Side-chain substitutions in a nanobody against a Catenovulum Fis family regulator

A tryptophan on a β-strand, flanked by helices, is the most distinctive residue of the site considered here on a Fis family transcriptional regulator from Catenovulum. The binder is a 118-residue nanobody. All structures and outcomes below are computed predictions, and none comes from an assay.

Target sequence: MNKKQIKKTEKQIIEQLTKVCHLALAQIEGFVWLTHKVNYDQLQSSLIVICVFDTQASASQAQLKQQQITLKDWIVEHLKTVNICLNKPDKQIKLDNEQACEKQHQGNWHARISQL

Starting design: QVQLVESGGGLVQAGGSLRLSCAASGSTVGFLFVGWYRQAPGKQRDFLAVIGFGDRTYYADSVKGRFTISRDNAKNTAYLQMNSLKVEDTAVYYCAASLIGPVDMAYWGQGTQVTVSS

Backbone model:
């Protein structure tokens, strides 16, 4: 993709994932934010969305309540509106938490996300 | 739509202090990540500090202990307190905000110049 296409696509991803973030903040206990990582040479296979919870406990409760499925469905639906179809959503959508980042990366999310 | 405006830049002697402000309008700053960056002429933009969930903060090593990020959600404003300034801190300072994580800032201010003289 050229620079102009990358900027447009990045803006579209951020806009759609912001809508999902607002839904999750309103409806999923312990959810605090999400982010993404992508290689624009391989957009649909490389796009990873990381959904972050406050604690390890709240992330575990969300999994027990099947809320990772709700997050997956919202992410897939919203990205589809901008013609982005994840190849393997179950593997491209991940849960994480602030406590794990603090323990393993001293709160440095850039370092933690770069290892994915 | 979020708009960010930096203020508080200027000329200061080495060893001095400045406080930068970043005012947001139309903002949901209560759950946004807000960060400060700077760019010196001919250099890449450098990360300085970020404040996010629960007012948790993270600082670049180059400014840790000298700079303090904070925010006042009632005023939709973030701050960067800069102490013990050095000539090397001379740059244009930008605030940025994101609704989705501290690494992908979607909204940027236009910048404010900070010049540190010896």
């Amino acid at each position: 993709m050229n620079k102009k296409q990358i900027k447009k696509t990045e803006k579209q991803i951020i806009e759609q994932l912001t809508k999902v973030c607002h839904l999750a903040l309103a409806q999923i206990e312990g959810f605090v934010w999400l982010t993404h990582k992508v290689n624009y040479d391989q957009l649909q296979s490389s796009l990873i969305v990381i959904c972050v919870f406050d604690t390890q406990a709240s992330a575990s409760q969300a999994q027990l309540k099947q809320q990772q499925i709700t997050l997956k469905d919202w992410i897939v639906e919203h990205l589809k509106t901008v013609n982005i179809c994840l190849n393997k959503p179950d593997k491209q959508i991940k849960l994480d938490n602030e406590q794990a980042c603090e323990k393993q990366h001293q709160g440095n999310w850039h370092a933690r996300i770069s290892q994915l | 739509q979020v708009q960010l405006v930096e203020s508080g830049g200027g000329l200061v002697q080495a060893g001095g202090s400045l406080r930068l402000s970043c005012a947001a309008s139309g903002s949901t700053v209560g759950f946004l990540f807000v960060g400060w960056y700077r760019q010196a002429p001919g250099k890449q933009r450098d990360f300085l500090a970020v404040i996010g969930f629960g007012d948790r903060t993270y600082y670049a090593d180059s400014v840790k202990g000298r700079f303090t990020i904070s925010r006042d959600n009632a005023k939709n404003t973030a701050y960067l307190q800069m102490n013990s300034l050095k000539v090397e801190d001379t740059a244009v300072y930008y605030c940025a905000a994101s609704l989705i994580g501290p690494v992908d800032m979607a909204y940027w201010g236009q910048g404010t110049q900070v010049t540190v003289s010896s």

Numbering is sequential along each chain and follows no antibody scheme. Initially, the binder's CDR3 loop runs along target strand residues W33 to H36 and reaches the neighbouring helices, CDR1 touches target W33, and CDR2 meets target V32, D54, E98 and N108. Every substitution is made in the binder, and each variant is built on and compared with the working design, the best obtained so far.

1. F53Y in CDR2 and V103T in CDR3 are made together. The phenylalanine lies against target V32 and D54, the valine against target H110 and I113. The pair is expected to strengthen the complex, and both enter the working design. The tyrosine adds contact with target E98, while the threonine keeps I113 and hydrogen-bonds to target T35 and the H36 backbone. These bonds plausibly help, although this variant cannot separate the two substitutions.

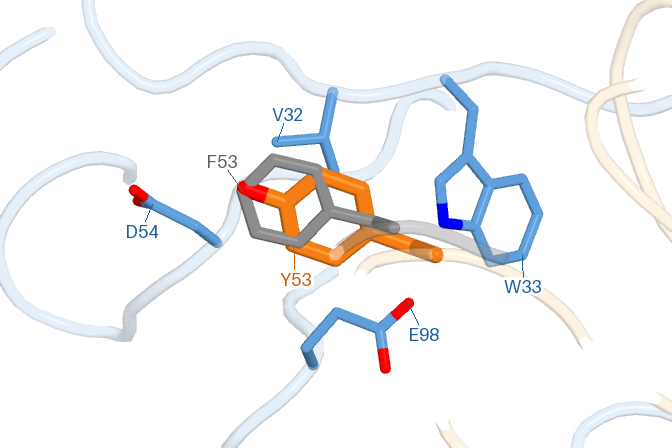
F53Y beside target V32, W33, D54 and E98, with the old side chain gray, the new one orange and target residues blue. In every panel, a dashed line is a polar contact in that particular model; only those that persist from model to model count as bonds in the text.

2. G101A adds a methyl group to a CDR3 glycine whose backbone hydrogen-bonds to that of target L34. Predicted association is strongly disfavored relative to the working design. No reliable bound arrangement emerges, perhaps because the close approach of the two backbones leaves little room for a side chain.

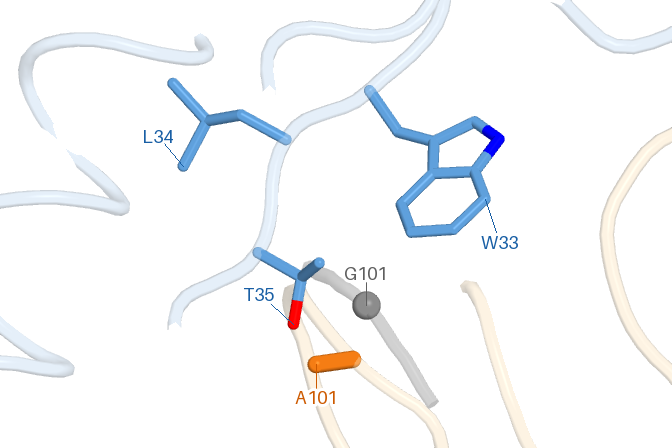
G101A with target W33, L34 and T35.

3. G101T places a branched, polar residue at the same glycine, opposite target L34. It would seem to leave modelled affinity far lower. The binder cannot be placed with confidence, which suggests that a hydroxyl does not make up for the added bulk.

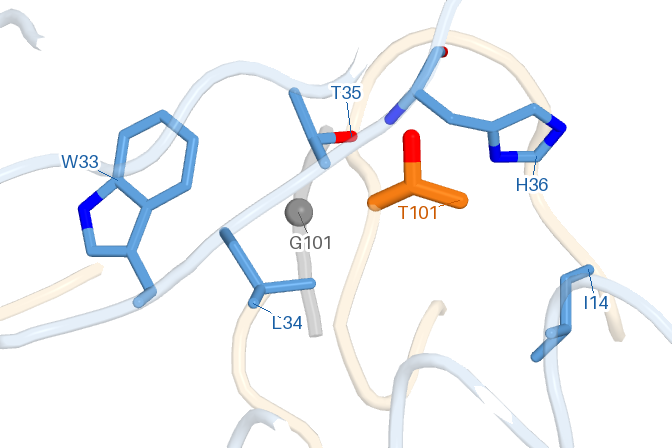
G101T laid onto the earlier design's pose, with target I14 and W33 to H36.

4. A106D puts an acid in place of a CDR3 alanine that grazes target I14. The nanobody is predicted to bind about as well as before, and alanine is retained. The aspartate rests more fully on I14, but a charged group probably gains little from a hydrophobic partner.

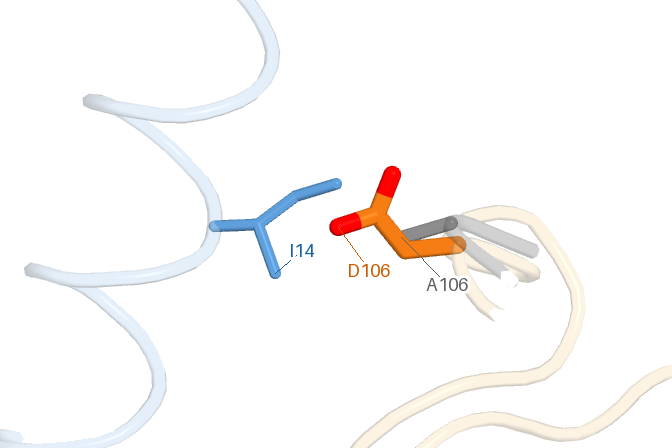
A106D beside target I14.

5. P102F replaces the CDR3 proline seated against target W33, T35 and W109. It is expected to weaken the complex. The phenylalanine keeps W33 and W109 and reaches target I113, but loses T35, and binder T103 gives up its backbone hydrogen bond to that residue. Proline may hold the loop in a shape that suits the strand.

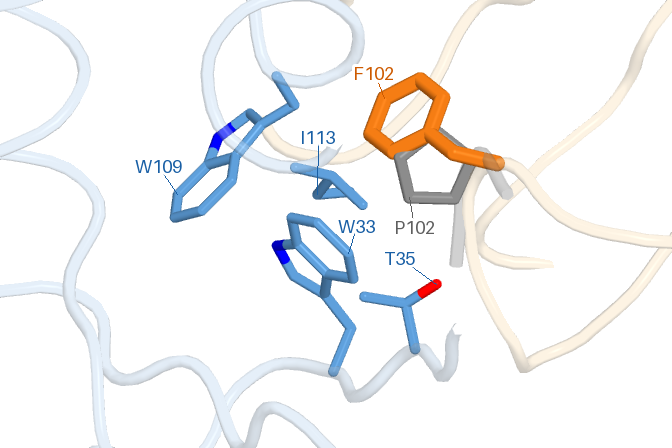
P102F among target W33, T35, W109 and I113.

6. R56K alters a CDR2 arginine that forms a salt bridge with target E98. Computed association is favored over the working design, and the lysine is carried forward. It only brushes E98 in this model, so the contacts do not explain the gain.

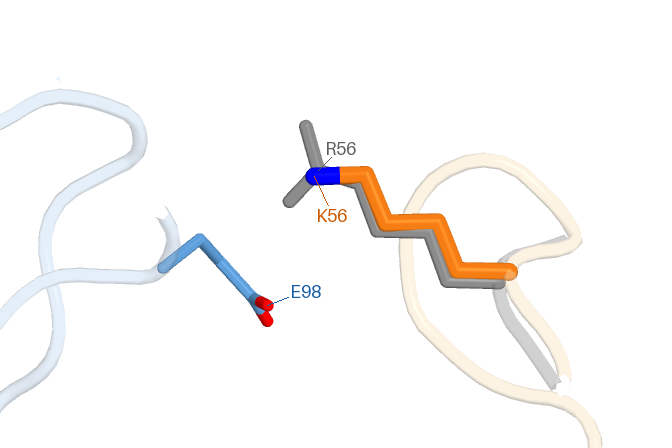
R56K beside target E98.

7. G101T is now made in the design carrying K56, again at the glycine paired with target L34. Predicted affinity is once more much lower, with no dependable placement of the binder. The change in CDR2 apparently does nothing to relax the constraint on CDR3.

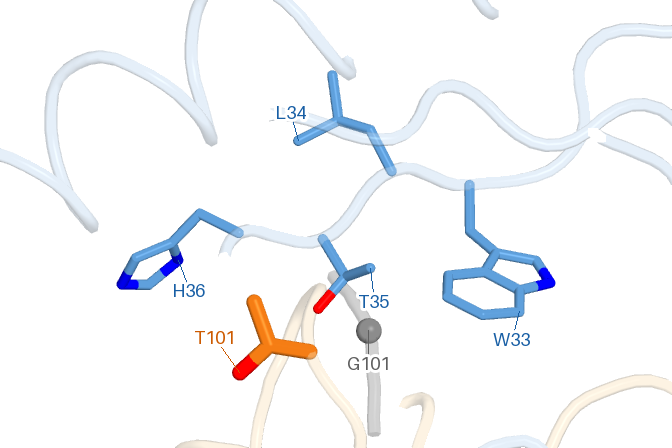
G101T with target W33, L34, T35 and H36.

8. G101S introduces a smaller polar residue at the glycine bonded to target L34. The nanobody is predicted to bind far worse. The serine hydrogen-bonds to target T35, but the L34 bond disappears, as do the bonds from the binder's T103 backbone to T35 and from T103 to the target's H36 backbone. Together with alanine and threonine, this suggests that even a small side chain disturbs the fit along the strand.

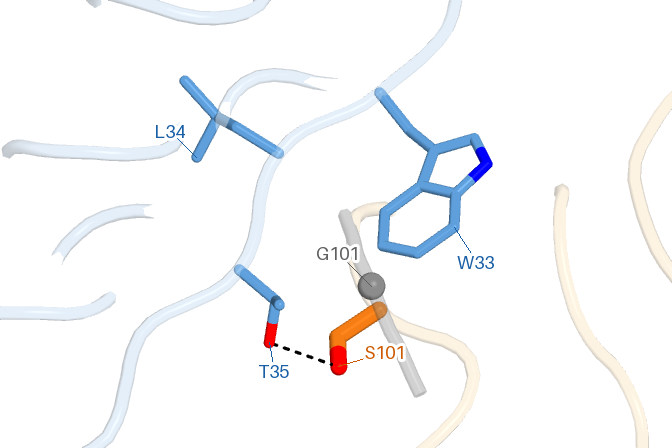
G101S with target W33, L34 and T35.

9. T103V restores the original valine, replacing a threonine that hydrogen-bonds to target T35 and H36 and touches I113. The reversion is expected to weaken the complex. Valine merely skims T35 and H36, and binder D104 also loses its bond to the target's H36 backbone. Because valine and threonine are similar in shape, the hydroxyl is the likely source of the difference.

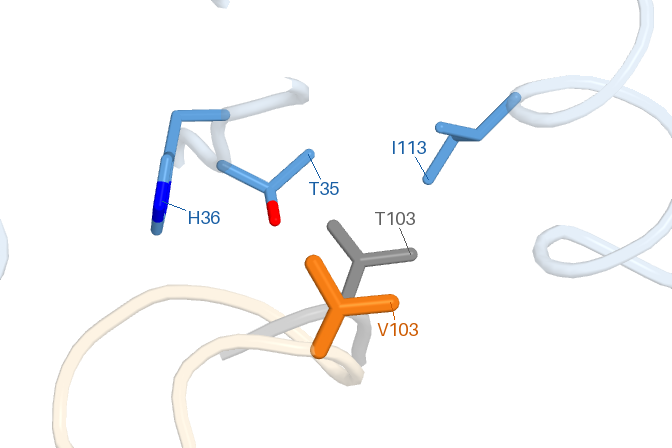
T103V with target T35, H36 and I113.

10. Y53R exchanges the CDR2 tyrosine lying against target V32, D54 and E98 for a cation. Modelled association is disfavored relative to the working design. The arginine keeps only V32 and pairs with neither acid. A broad ring seems to serve this patch better than a complementary charge on a flexible chain.

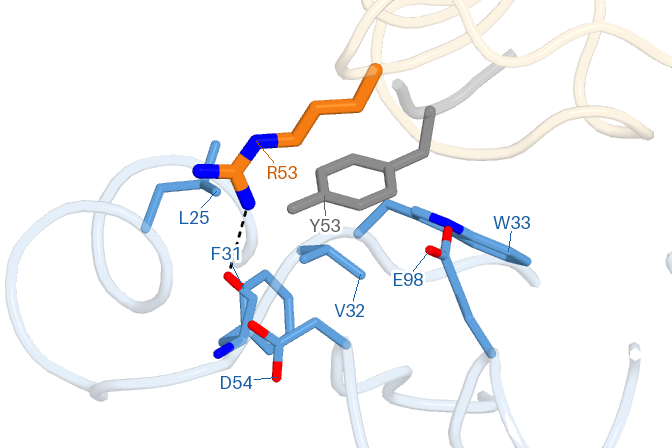
Y53R among target L25, F31, V32, W33, D54 and E98.

11. F33L removes the CDR1 aromatic ring that rests on target W33. It would seem to leave computed affinity far lower. No trustworthy complex is obtained, so the reason is conjectural, but leucine may lack the flat surface needed to cover the tryptophan.

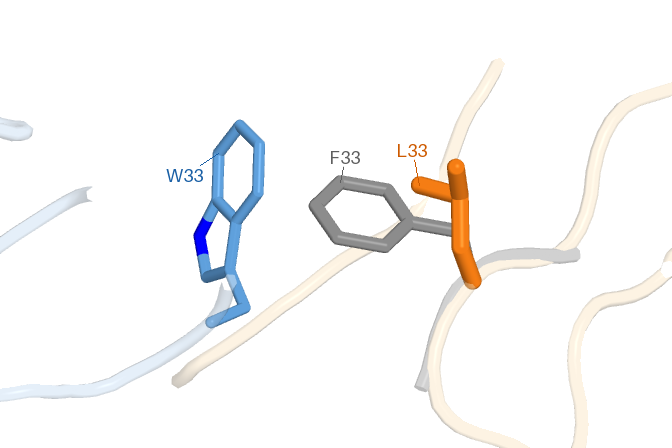
F33L laid onto the earlier design's pose, beside target W33.

12. D104S replaces a CDR3 aspartate that touches target I14 and both packs against and hydrogen-bonds to target T35 and H36. The nanobody is predicted to bind far better, and this becomes the working design. Serine keeps the hydrogen bonds and adds one from its backbone to T35. Elsewhere, binder F47 meets target H110, and binder Y58 shifts its hydrogen bond from target N108 to H110. A small neutral residue is probably cheaper to bury, and it avoids the repulsion from target E10 suggested by some earlier models.

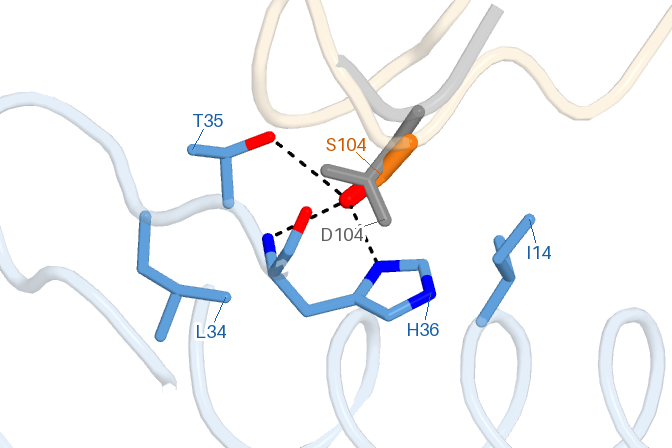
D104S with target I14, L34, T35 and H36.

13. T103V is repeated with S104 alongside, removing a threonine that bonds to target T35 and H36 and contacts H110 and I113. It is expected to weaken the complex greatly. Valine retains only I113, and binder Y58 loses its bond to target H110. New contacts from binder L99 and I100 apparently cannot replace the hydrogen bonds to the strand.

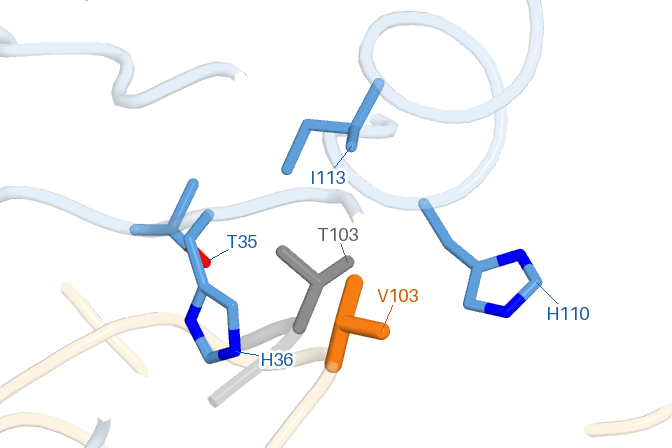
T103V with target T35, H36, H110 and I113.

14. L32W enlarges a CDR1 leucine that leans on target W33. Predicted association is strongly disfavored relative to the working design. The new ring leaves W33 and makes only glancing contact with target L25 and V32, while binder Y58 loses contact with target G107 and W109. The indole is probably too large for the space that leucine fills.

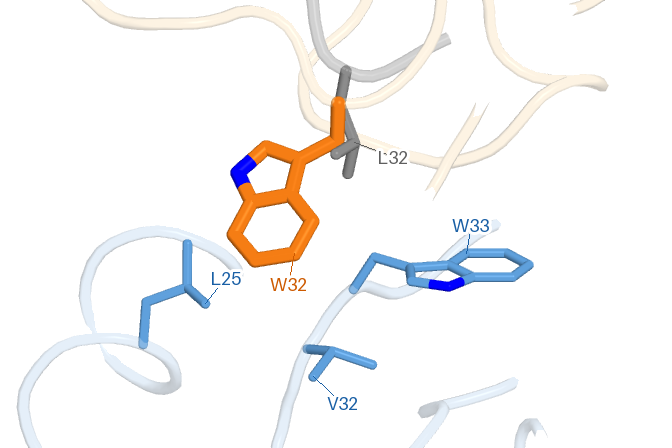
L32W with target L25, V32 and W33.

15. P102L puts a flexible aliphatic residue in place of the proline, which now contacts target W33 and T35. Modelled affinity would seem to be far lower. The binder finds no convincing position, and as with phenylalanine, hydrophobicity alone appears unable to stand in for proline's compact, rigid ring.

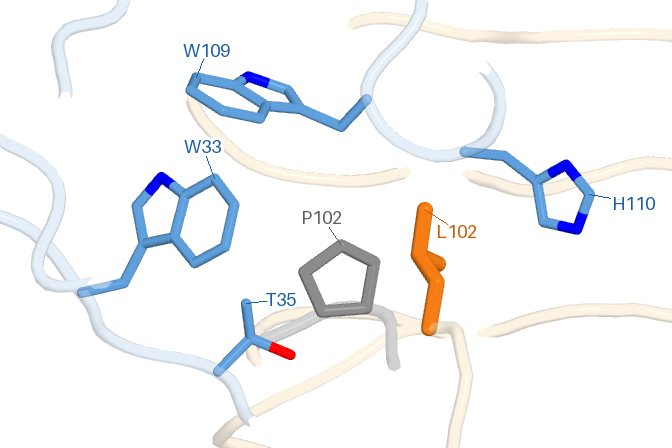
P102L among target W33, T35, W109 and H110.

16. L32F brings a smaller aromatic ring than tryptophan to the leucine position beside target W33. The nanobody is predicted to bind worse. Phenylalanine settles against target L25 instead, and binder P102 loses contact with target T35. Both aromatic replacements abandon W33, which suggests that leucine is the better fit against it.

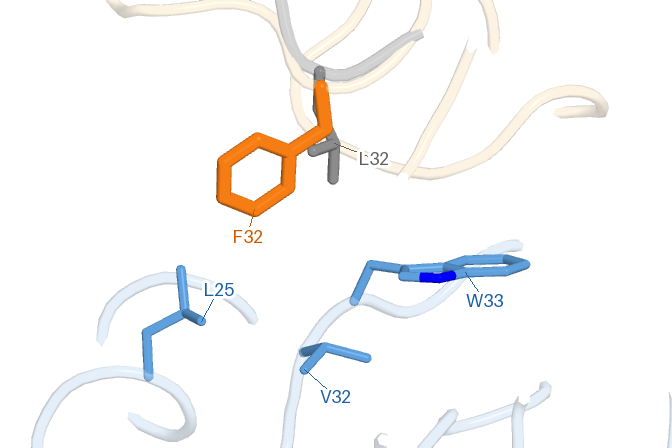
L32F with target L25, V32 and W33.

17. P102V and T103E together replace the proline on target W33 and T35 and the threonine bonded to target T35 and H36. Computed association is heavily disfavored relative to the working design, and no reliable bound structure results. Lost loop rigidity and a charge at the strand could both contribute, but their effects cannot be separated.

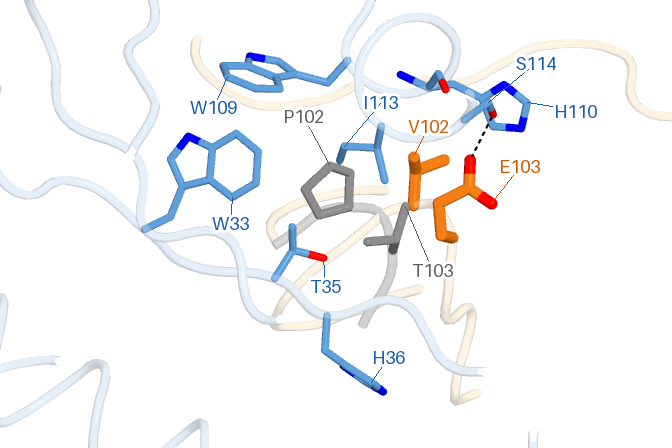
P102V and T103E among target W33, T35, H36, W109, H110, I113 and S114.

The best design overall is variant 12, which carries F53Y, R56K, V103T and D104S. It is predicted to bind far better than the starting design, and its interface is modelled with confidence.

Final design: QVQLVESGGGLVQAGGSLRLSCAASGSTVGFLFVGWYRQAPGKQRDFLAVIGYGDKTYYADSVKGRFTISRDNAKNTAYLQMNSLKVEDTAVYYCAASLIGPTSMAYWGQGTQVTVSS

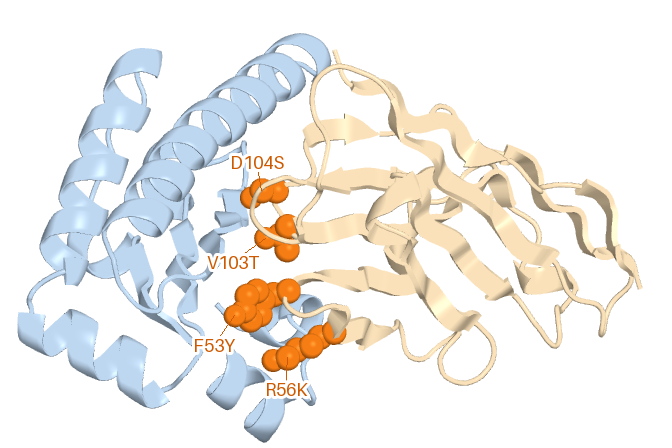
The whole final complex, with the target pale blue, the binder pale orange and side chains that differ from the start as orange spheres.

The predictions favor a binder whose CDR3 fits closely along target W33 to H36. Binder position 101 needs glycine for the backbone bond to target L34, and position 102 does best with proline against target W33. Positions 103 and 104 favor small, neutral hydroxyl residues, threonine and serine, that hydrogen-bond to target T35 and H36. In CDR1, binder L32 and F33 supply further packing on the target tryptophan.

Around this core, the predictions prefer tyrosine to arginine at binder position 53, although its advantage over phenylalanine is never isolated. They prefer lysine to arginine at position 56, where it forms a salt bridge with target E98 in the final model. The binder changes to avoid are a side chain at 101, replacement of proline at 102, loss of the hydroxyl at 103, a return to aspartate at 104, aromatic bulk at 32 and loss of the ring at 33.